Biochemist: The target is a DUF4376 domain-containing protein from Sutterella wadsworthensis: MATKYIYREKEFKSLYAVRQYIGIEERIGFGEAETVEDFRRFGFDVISREYDPEQEYYASLTELQKTQYDLRKAKRVREEAVKAIKVTVDGMTFDGDEIAQSRMARALTAAEAAGQDSTVWVLADNTVATVTKTQLAQALALSMQAMAKVWTSPYTKK

The starting binder is a nanobody: EVQLVESGGGLVQTGGSLRLSCTASGSISSFFLMGWYRQVPGTQYELVAGIFRGNLKIYEDSVKGRFTISRDNAKNTLYLQMNSLKPEDTGMYYCAGFALSGSDGSWGQGTQVTVSS

Structure prediction before any mutation:
Amino acid sequence: MATKYIYREKEFKSLYAVRQYIGIEERIGFGEAETVEDFRRFGFDVISREYDPEQEYYASLTELQKTQYDLRKAKRVREEAVKAIKVTVDGMTFDGDEIAQSRMARALTAAEAAGQDSTVWVLADNTVATVTKTQLAQALALSMQAMAKVWTSPYTKK
Amino acid sequence: EVQLVESGGGLVQTGGSLRLSCTASGSISSFFLMGWYRQVPGTQYELVAGIFRGNLKIYEDSVKGRFTISRDNAKNTLYLQMNSLKPEDTGMYYCAGFALSGSDGSWGQGTQVTVSS
């Protein structure tokens, strides 16, 4: 959130800018006005308003630009949500992001080929555990499900 | 886009059996993982059973020994045989398929399973 100031329906980013406008426009000097209350005491109806700069930027966009902006933001939100995926199996918490999913898939394939029922794995808290092939498979399935939920971001909003 | 359509749901008494089918509009070999998920309204989706491309099968603990997942690649169909059904198995059952790259999920629209006491 940021603050803007309003005087006679004009918007300003600082009280200094308001003072310059009033001083130039009204041919007056009042270098002692440092707060909104000071301006009011001198008879100038200045108000402050909190605003969201991103929301104001968005409102200035054309419909095509809004569509492009929405898509870019949705992709970024999706990327961050995927990076944060963690899943828990039998009390063990696994990283479940895209890289982790690829590593789990490769480990399952290798374990199948080697006839191994377990493998060593680095958990989300960086501890080392021995995990069964079934536990790793469950972690991968949960991670893929979580990613699919994120991947259904709205691309079709009007 | 591969579309998935579930069938085989219905009303059954405790102890009964149902067989769910999920037919794909295209090859299911593109999926690294296929699975059956269930949801009781107002709750999260629960993975019931999954089958990986290499035929590794996984089951939720509450259904082990009662449910069997299988697939027929020639018919592009995934199955869930549900035996010894209990009221807590009641829910909407969804078929889903997940590719490893790109991470799109394909979901069916669901088939209702209701188990009466």

How does it sit?

Structural biologist: Against a helical face. All structures and outcomes here are computed and would need confirming by experiment. Numbering each chain sequentially, the binder's Phe32 and Leu33 in CDR1 cover target Ala105, Leu140, Ala141 and Met144. CDR2 meets Lys133, Ala137, Gln138 and Leu140. In CDR3, Phe98 lies across Met144, Gln145 and Ala148, while Asp104 hydrogen-bonds to Trp151. Each step edits the incumbent, the best design so far.

Biochemist: What does tyrosine in place of the binder's Phe98 do to affinity?

Structural biologist: It lowers predicted affinity sharply. Phenylalanine rests on target Met144, Gln145 and Ala148, whereas the variant has no reliable placement. Perhaps that patch cannot accommodate the added hydroxyl.

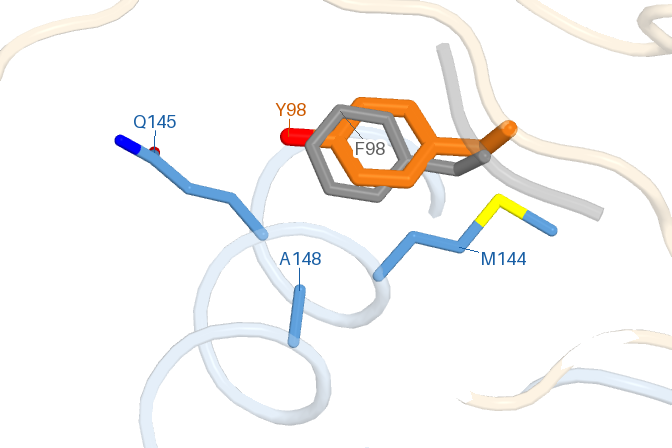
Tyrosine in place of Phe98 near Met144, Gln145 and Ala148, with the old side chain gray, the new orange and target residues blue. The close-ups each come from a single predicted structure, whose polar contacts are dashed; the text counts only contacts that most of the models share.

Biochemist: Is tryptophan in place of Phe32 a downgrade?

Structural biologist: Yes, a predicted downgrade. The original ring contacts target Ala105, Leu140 and Met144. Tryptophan may be too bulky there, though the variant's pose is too uncertain to tell.

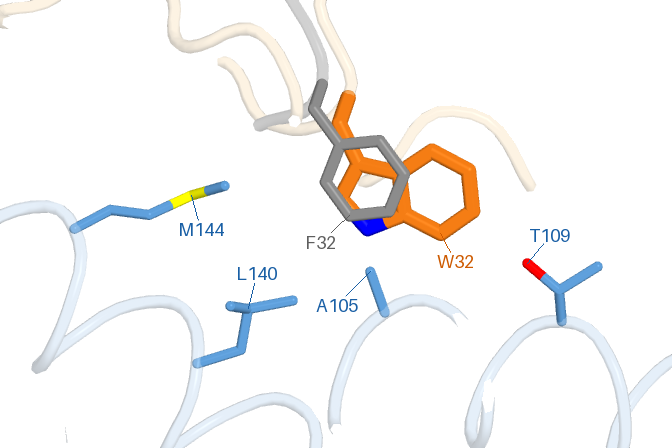
Tryptophan in place of Phe32, near target Ala105, Thr109, Leu140 and Met144.

Biochemist: Would methionine in place of Phe98, with leucine in place of Gly102, make a stronger or weaker candidate?

Structural biologist: Much weaker, the predictions suggest, with no dependable pose. The ring over target Met144 goes, and a glycine grazing Trp151 gains bulk. Either edit could be responsible.

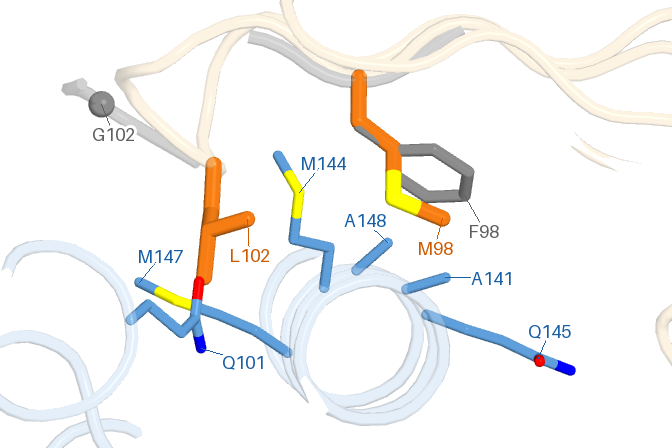
Methionine in place of Phe98 and leucine in place of Gly102, overlaid on the earlier pose near target Gln101, Met144, Gln145 and Ala148.

Biochemist: Describe binding with asparagine in place of Gly102 and proline in place of Ser103.

Structural biologist: It is predicted to be far weaker than the incumbent's. Both original residues skim target Trp151, and the serine also brushes Met147. The edits could restrict CDR3's backbone, but no convincing complex emerges to show that.

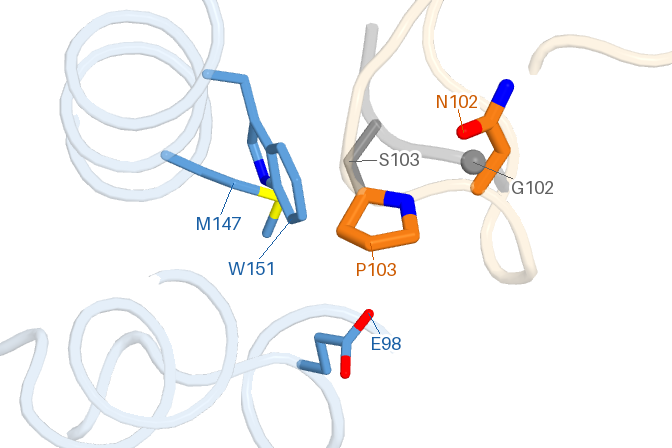
Asparagine in place of Gly102 and proline in place of Ser103, near target Glu98, Met147 and Trp151.

Biochemist: How does aspartate in place of the binder's Gly105 affect affinity?

Structural biologist: Computed affinity falls steeply, and the pose becomes uncertain. Glycine just reaches target Ala148, whose methyl group would presumably offer a carboxylate nothing in return for lost water.

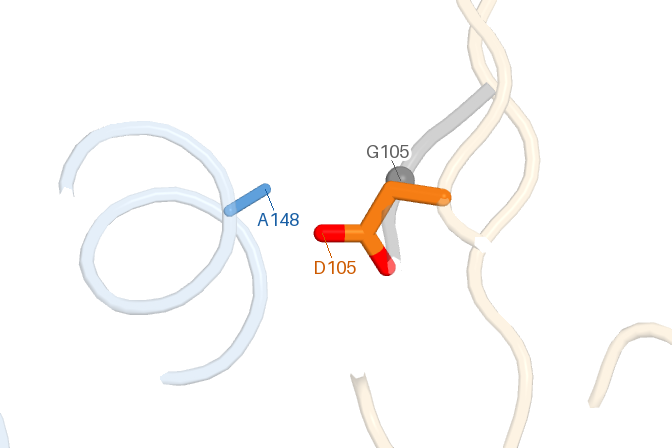
Aspartate in place of Gly105, overlaid on the earlier pose beside target Ala148.

Biochemist: Should histidine in place of Ala99, with aspartate in place of Gly102, count as a downgrade?

Structural biologist: Yes, a large one in the predictions. These small CDR3 residues only graze target Met144 and Trp151, respectively. Larger polar ones might disturb the loop, but without a trustworthy pose the cause stays open.

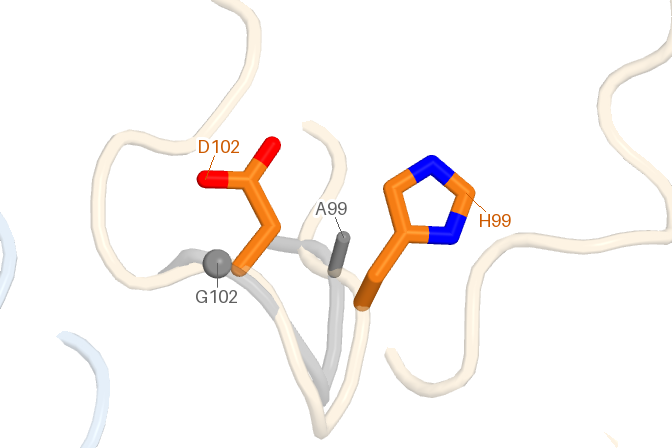
Histidine in place of Ala99 and aspartate in place of Gly102, with no target residue near enough to draw.

Biochemist: Is the candidate stronger or weaker with histidine in place of Phe32?

Structural biologist: Neither; its modelled binding seems equivalent. Histidine keeps target Ala105 but gives up Leu140 and Met144, while the binder's Leu100 picks up Met144, possibly compensating. The phenyl ring looks dispensable.

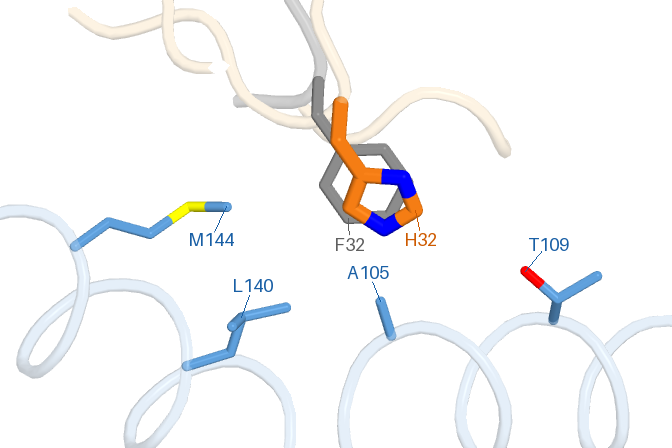
Histidine in place of Phe32, near target Ala105, Thr109, Leu140 and Met144.

Biochemist: How does binding compare with arginine in place of Phe32 and valine in place of Ile58?

Structural biologist: It is expected to be much weaker, and no pose is convincing. A long, charged side chain replaces the ring by target Leu140, while CDR2 loses a carbon beside Ala137 and Gln138. Their effects cannot be separated.

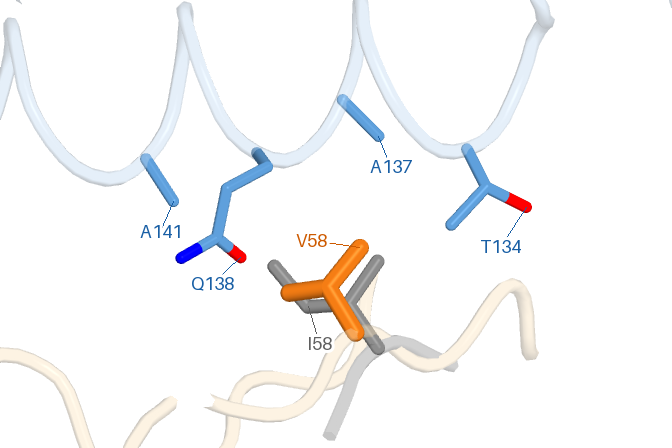
Valine in place of Ile58, near target Thr134, Ala137, Gln138 and Ala141.

Biochemist: What happens to affinity with isoleucine in place of Gly54?

Structural biologist: Predicted affinity rises greatly. This CDR2 glycine makes no lasting contact, whereas isoleucine nestles against target Leu108, Thr109 and Glu112. It probably buries unused surface, including the nonpolar parts of the threonine and glutamate. This variant becomes the incumbent.

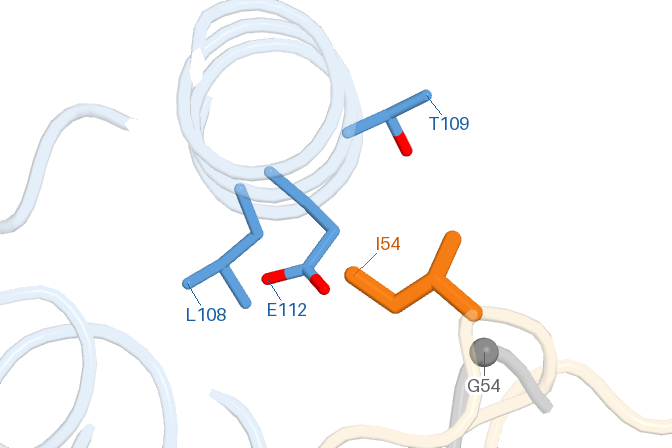
Isoleucine in place of Gly54, near target Leu108, Thr109 and Glu112.

Biochemist: With aspartate in place of Phe32 and proline in place of Ser103, do we have a downgrade?

Structural biologist: No, a predicted upgrade. Aspartate gives up target Ala105 and Leu140 and merely brushes Met144, but proline presses against Met147 and Trp151, which serine only skimmed. The binder's Leu100 shifts from Ala105 to Gln101 and Met144. Proline rings often suit tryptophan, yet neither edit is isolated, and this proline fared badly alongside Asn102. Both edits join Ile54 in the incumbent.

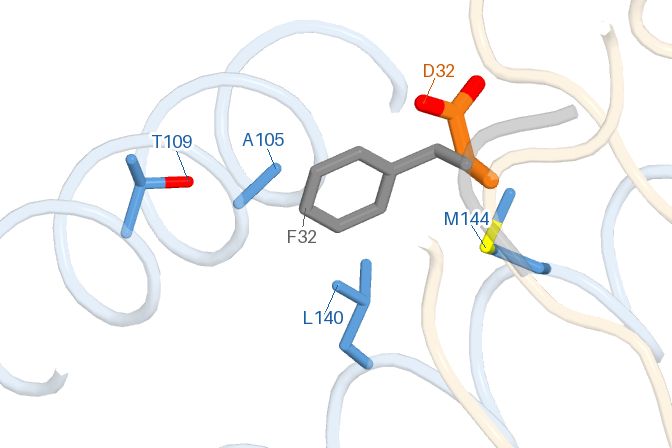
Aspartate in place of Phe32, near target Ala105, Thr109, Leu140 and Met144.

Biochemist: Would phenylalanine in place of Gly105 bind more strongly or more weakly?

Structural biologist: About equally, by prediction, so the incumbent stays. The ring gains a hold on target Ala148 and Thr152, while the binder's Ile54 loses Thr109, perhaps an even trade. Since bulk is tolerated here, aspartate's earlier problem may be its charge.

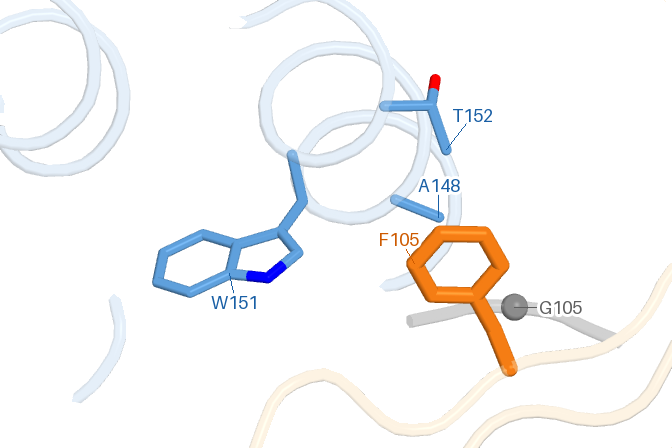
Phenylalanine in place of Gly105, near target Ala148, Trp151 and Thr152.

Biochemist: Describe binding with glutamate in place of Phe98 and isoleucine in place of Leu100.

Structural biologist: It is modelled as far weaker, and in a different pose. The original pair covers target Gln101, Met144, Gln145 and Ala148. Glutamate instead forms a salt bridge with Lys75 and a hydrogen bond to Tyr155, and Ile100 makes a backbone hydrogen bond with Arg78. These polar links apparently cannot replace the original packing.

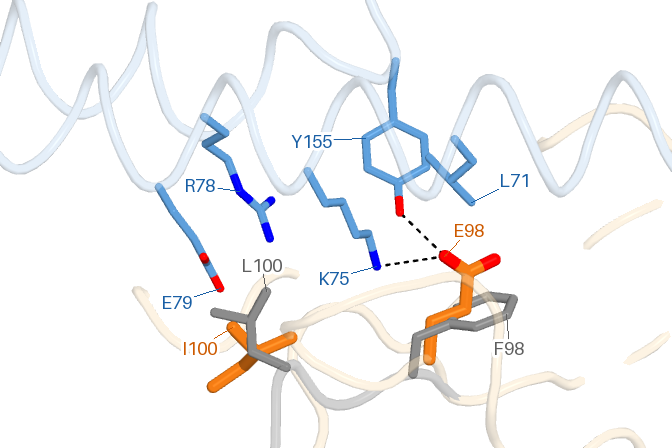
Glutamate in place of Phe98 and isoleucine in place of Leu100, with the old binder overlaid on the new pose near target Lys75, Arg78 and Tyr155.

Biochemist: What does leucine in place of Ile58 do to affinity?

Structural biologist: Nothing meaningful; computed affinity holds steady. Leucine keeps target Ala137 and Gln138 and adds Thr134. Similar size and greasiness probably make the two interchangeable, and Ile58 stays.

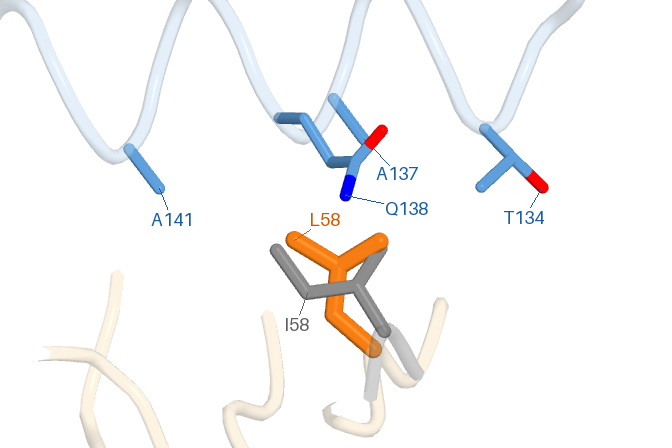
Leucine in place of Ile58, near target Thr134, Ala137, Gln138 and Ala141.

Biochemist: Is proline in place of Ile58, with valine in place of Pro103, a downgrade?

Structural biologist: Yes, a severe predicted one, with no settled pose. It alters the contact with target Ala137 and Gln138 and that with Met147 and Trp151 together. Proline might distort the strand at 58, but either edit could matter.

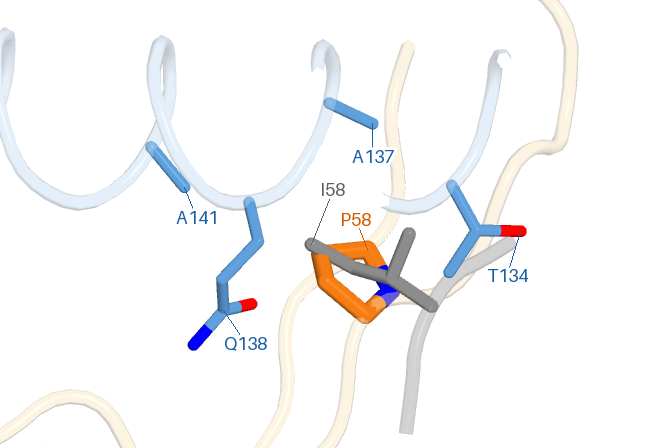
Proline in place of Ile58, near target Thr134, Ala137, Gln138 and Ala141.

Biochemist: Would tyrosine in place of Ile54 and threonine in place of Leu100 strengthen or weaken the candidate?

Structural biologist: Weaken it greatly, the modelling suggests, leaving its placement unclear. Tyrosine may crowd target Leu108, Thr109 and Glu112, or the shorter, polar threonine may fall short of Gln101 and Met144.

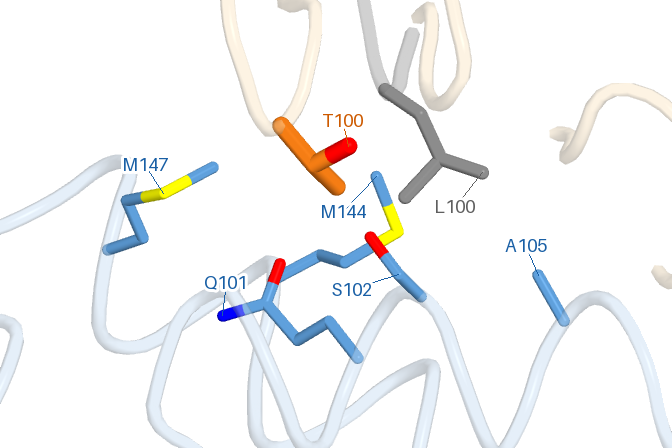
Threonine in place of Leu100, near target Gln101, Ala105, Met144 and Met147.

Biochemist: How does the variant with valine in place of Phe52 bind?

Structural biologist: More weakly than the incumbent, by prediction. Valine keeps target Ala137 but loses Leu140. The binder's Arg53 now leans on Ala105 and hydrogen-bonds to its backbone and to Thr109, while Ile54 loses its whole patch. The ring seems to help position CDR2.

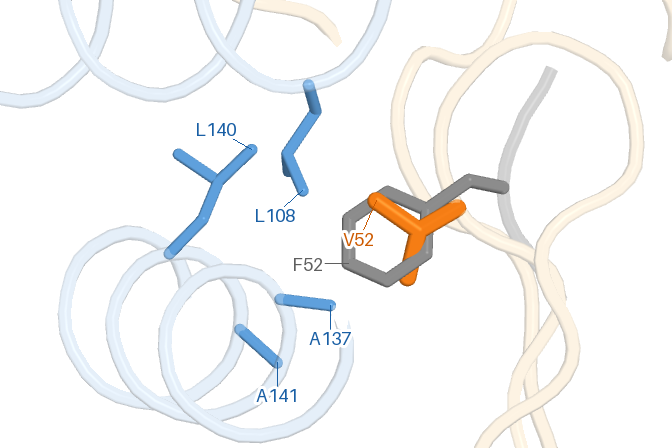
Valine in place of Phe52, near target Leu108, Ala137, Leu140 and Ala141.

Biochemist: How does affinity respond to tryptophan in place of Pro103?

Structural biologist: Predicted affinity is essentially unchanged. Tryptophan keeps target Trp151 but loses Met147, and the binder's Leu100 regains Ala105. The larger ring brings no evident advantage, so proline stays.

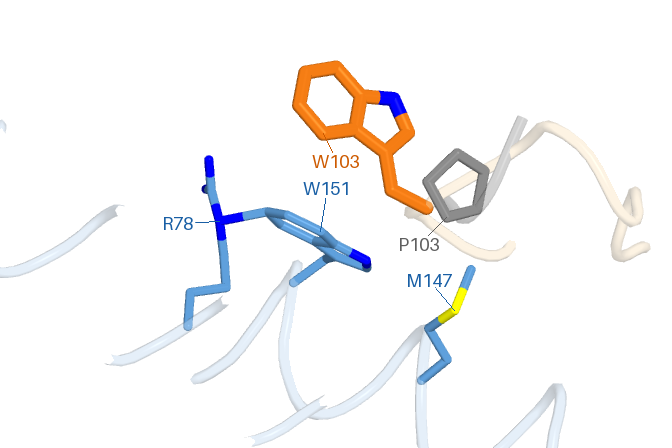
Tryptophan in place of Pro103, near target Arg78, Met147 and Trp151.

Biochemist: Which design is best overall?

Structural biologist: The one carrying Asp32, Ile54 and Pro103, with a confidently modelled interface and predicted binding far better than the start's: EVQLVESGGGLVQTGGSLRLSCTASGSISSFDLMGWYRQVPGTQYELVAGIFRINLKIYEDSVKGRFTISRDNAKNTLYLQMNSLKPEDTGMYYCAGFALSGPDGSWGQGTQVTVSS

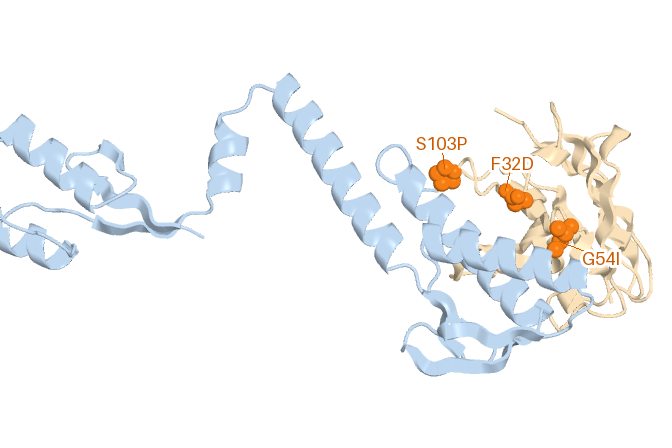
The final complex, with the target pale blue, the binder pale orange and side chains differing from the start as orange spheres.

Biochemist: What does this target want from a binder?

Structural biologist: The predictions favor broad, mostly nonpolar coverage of its helices. The binder's Leu33, Phe98 and Leu100 surround target Met144, with framework Tyr37 and Tyr45 meeting Gln145. In CDR2, they favor phenylalanine at 52 over Ala137 and Leu140, isoleucine or leucine at 58, and especially isoleucine at 54 against Leu108, Thr109 and Glu112. Proline or tryptophan at 103 suits target Trp151, and position 32 needs no aromatic ring.

They disfavor even tyrosine at 98, along with valine at 52, tryptophan at 32 and aspartate at 105. Gly102 is safest left alone, though the evidence against replacing it comes only from paired edits.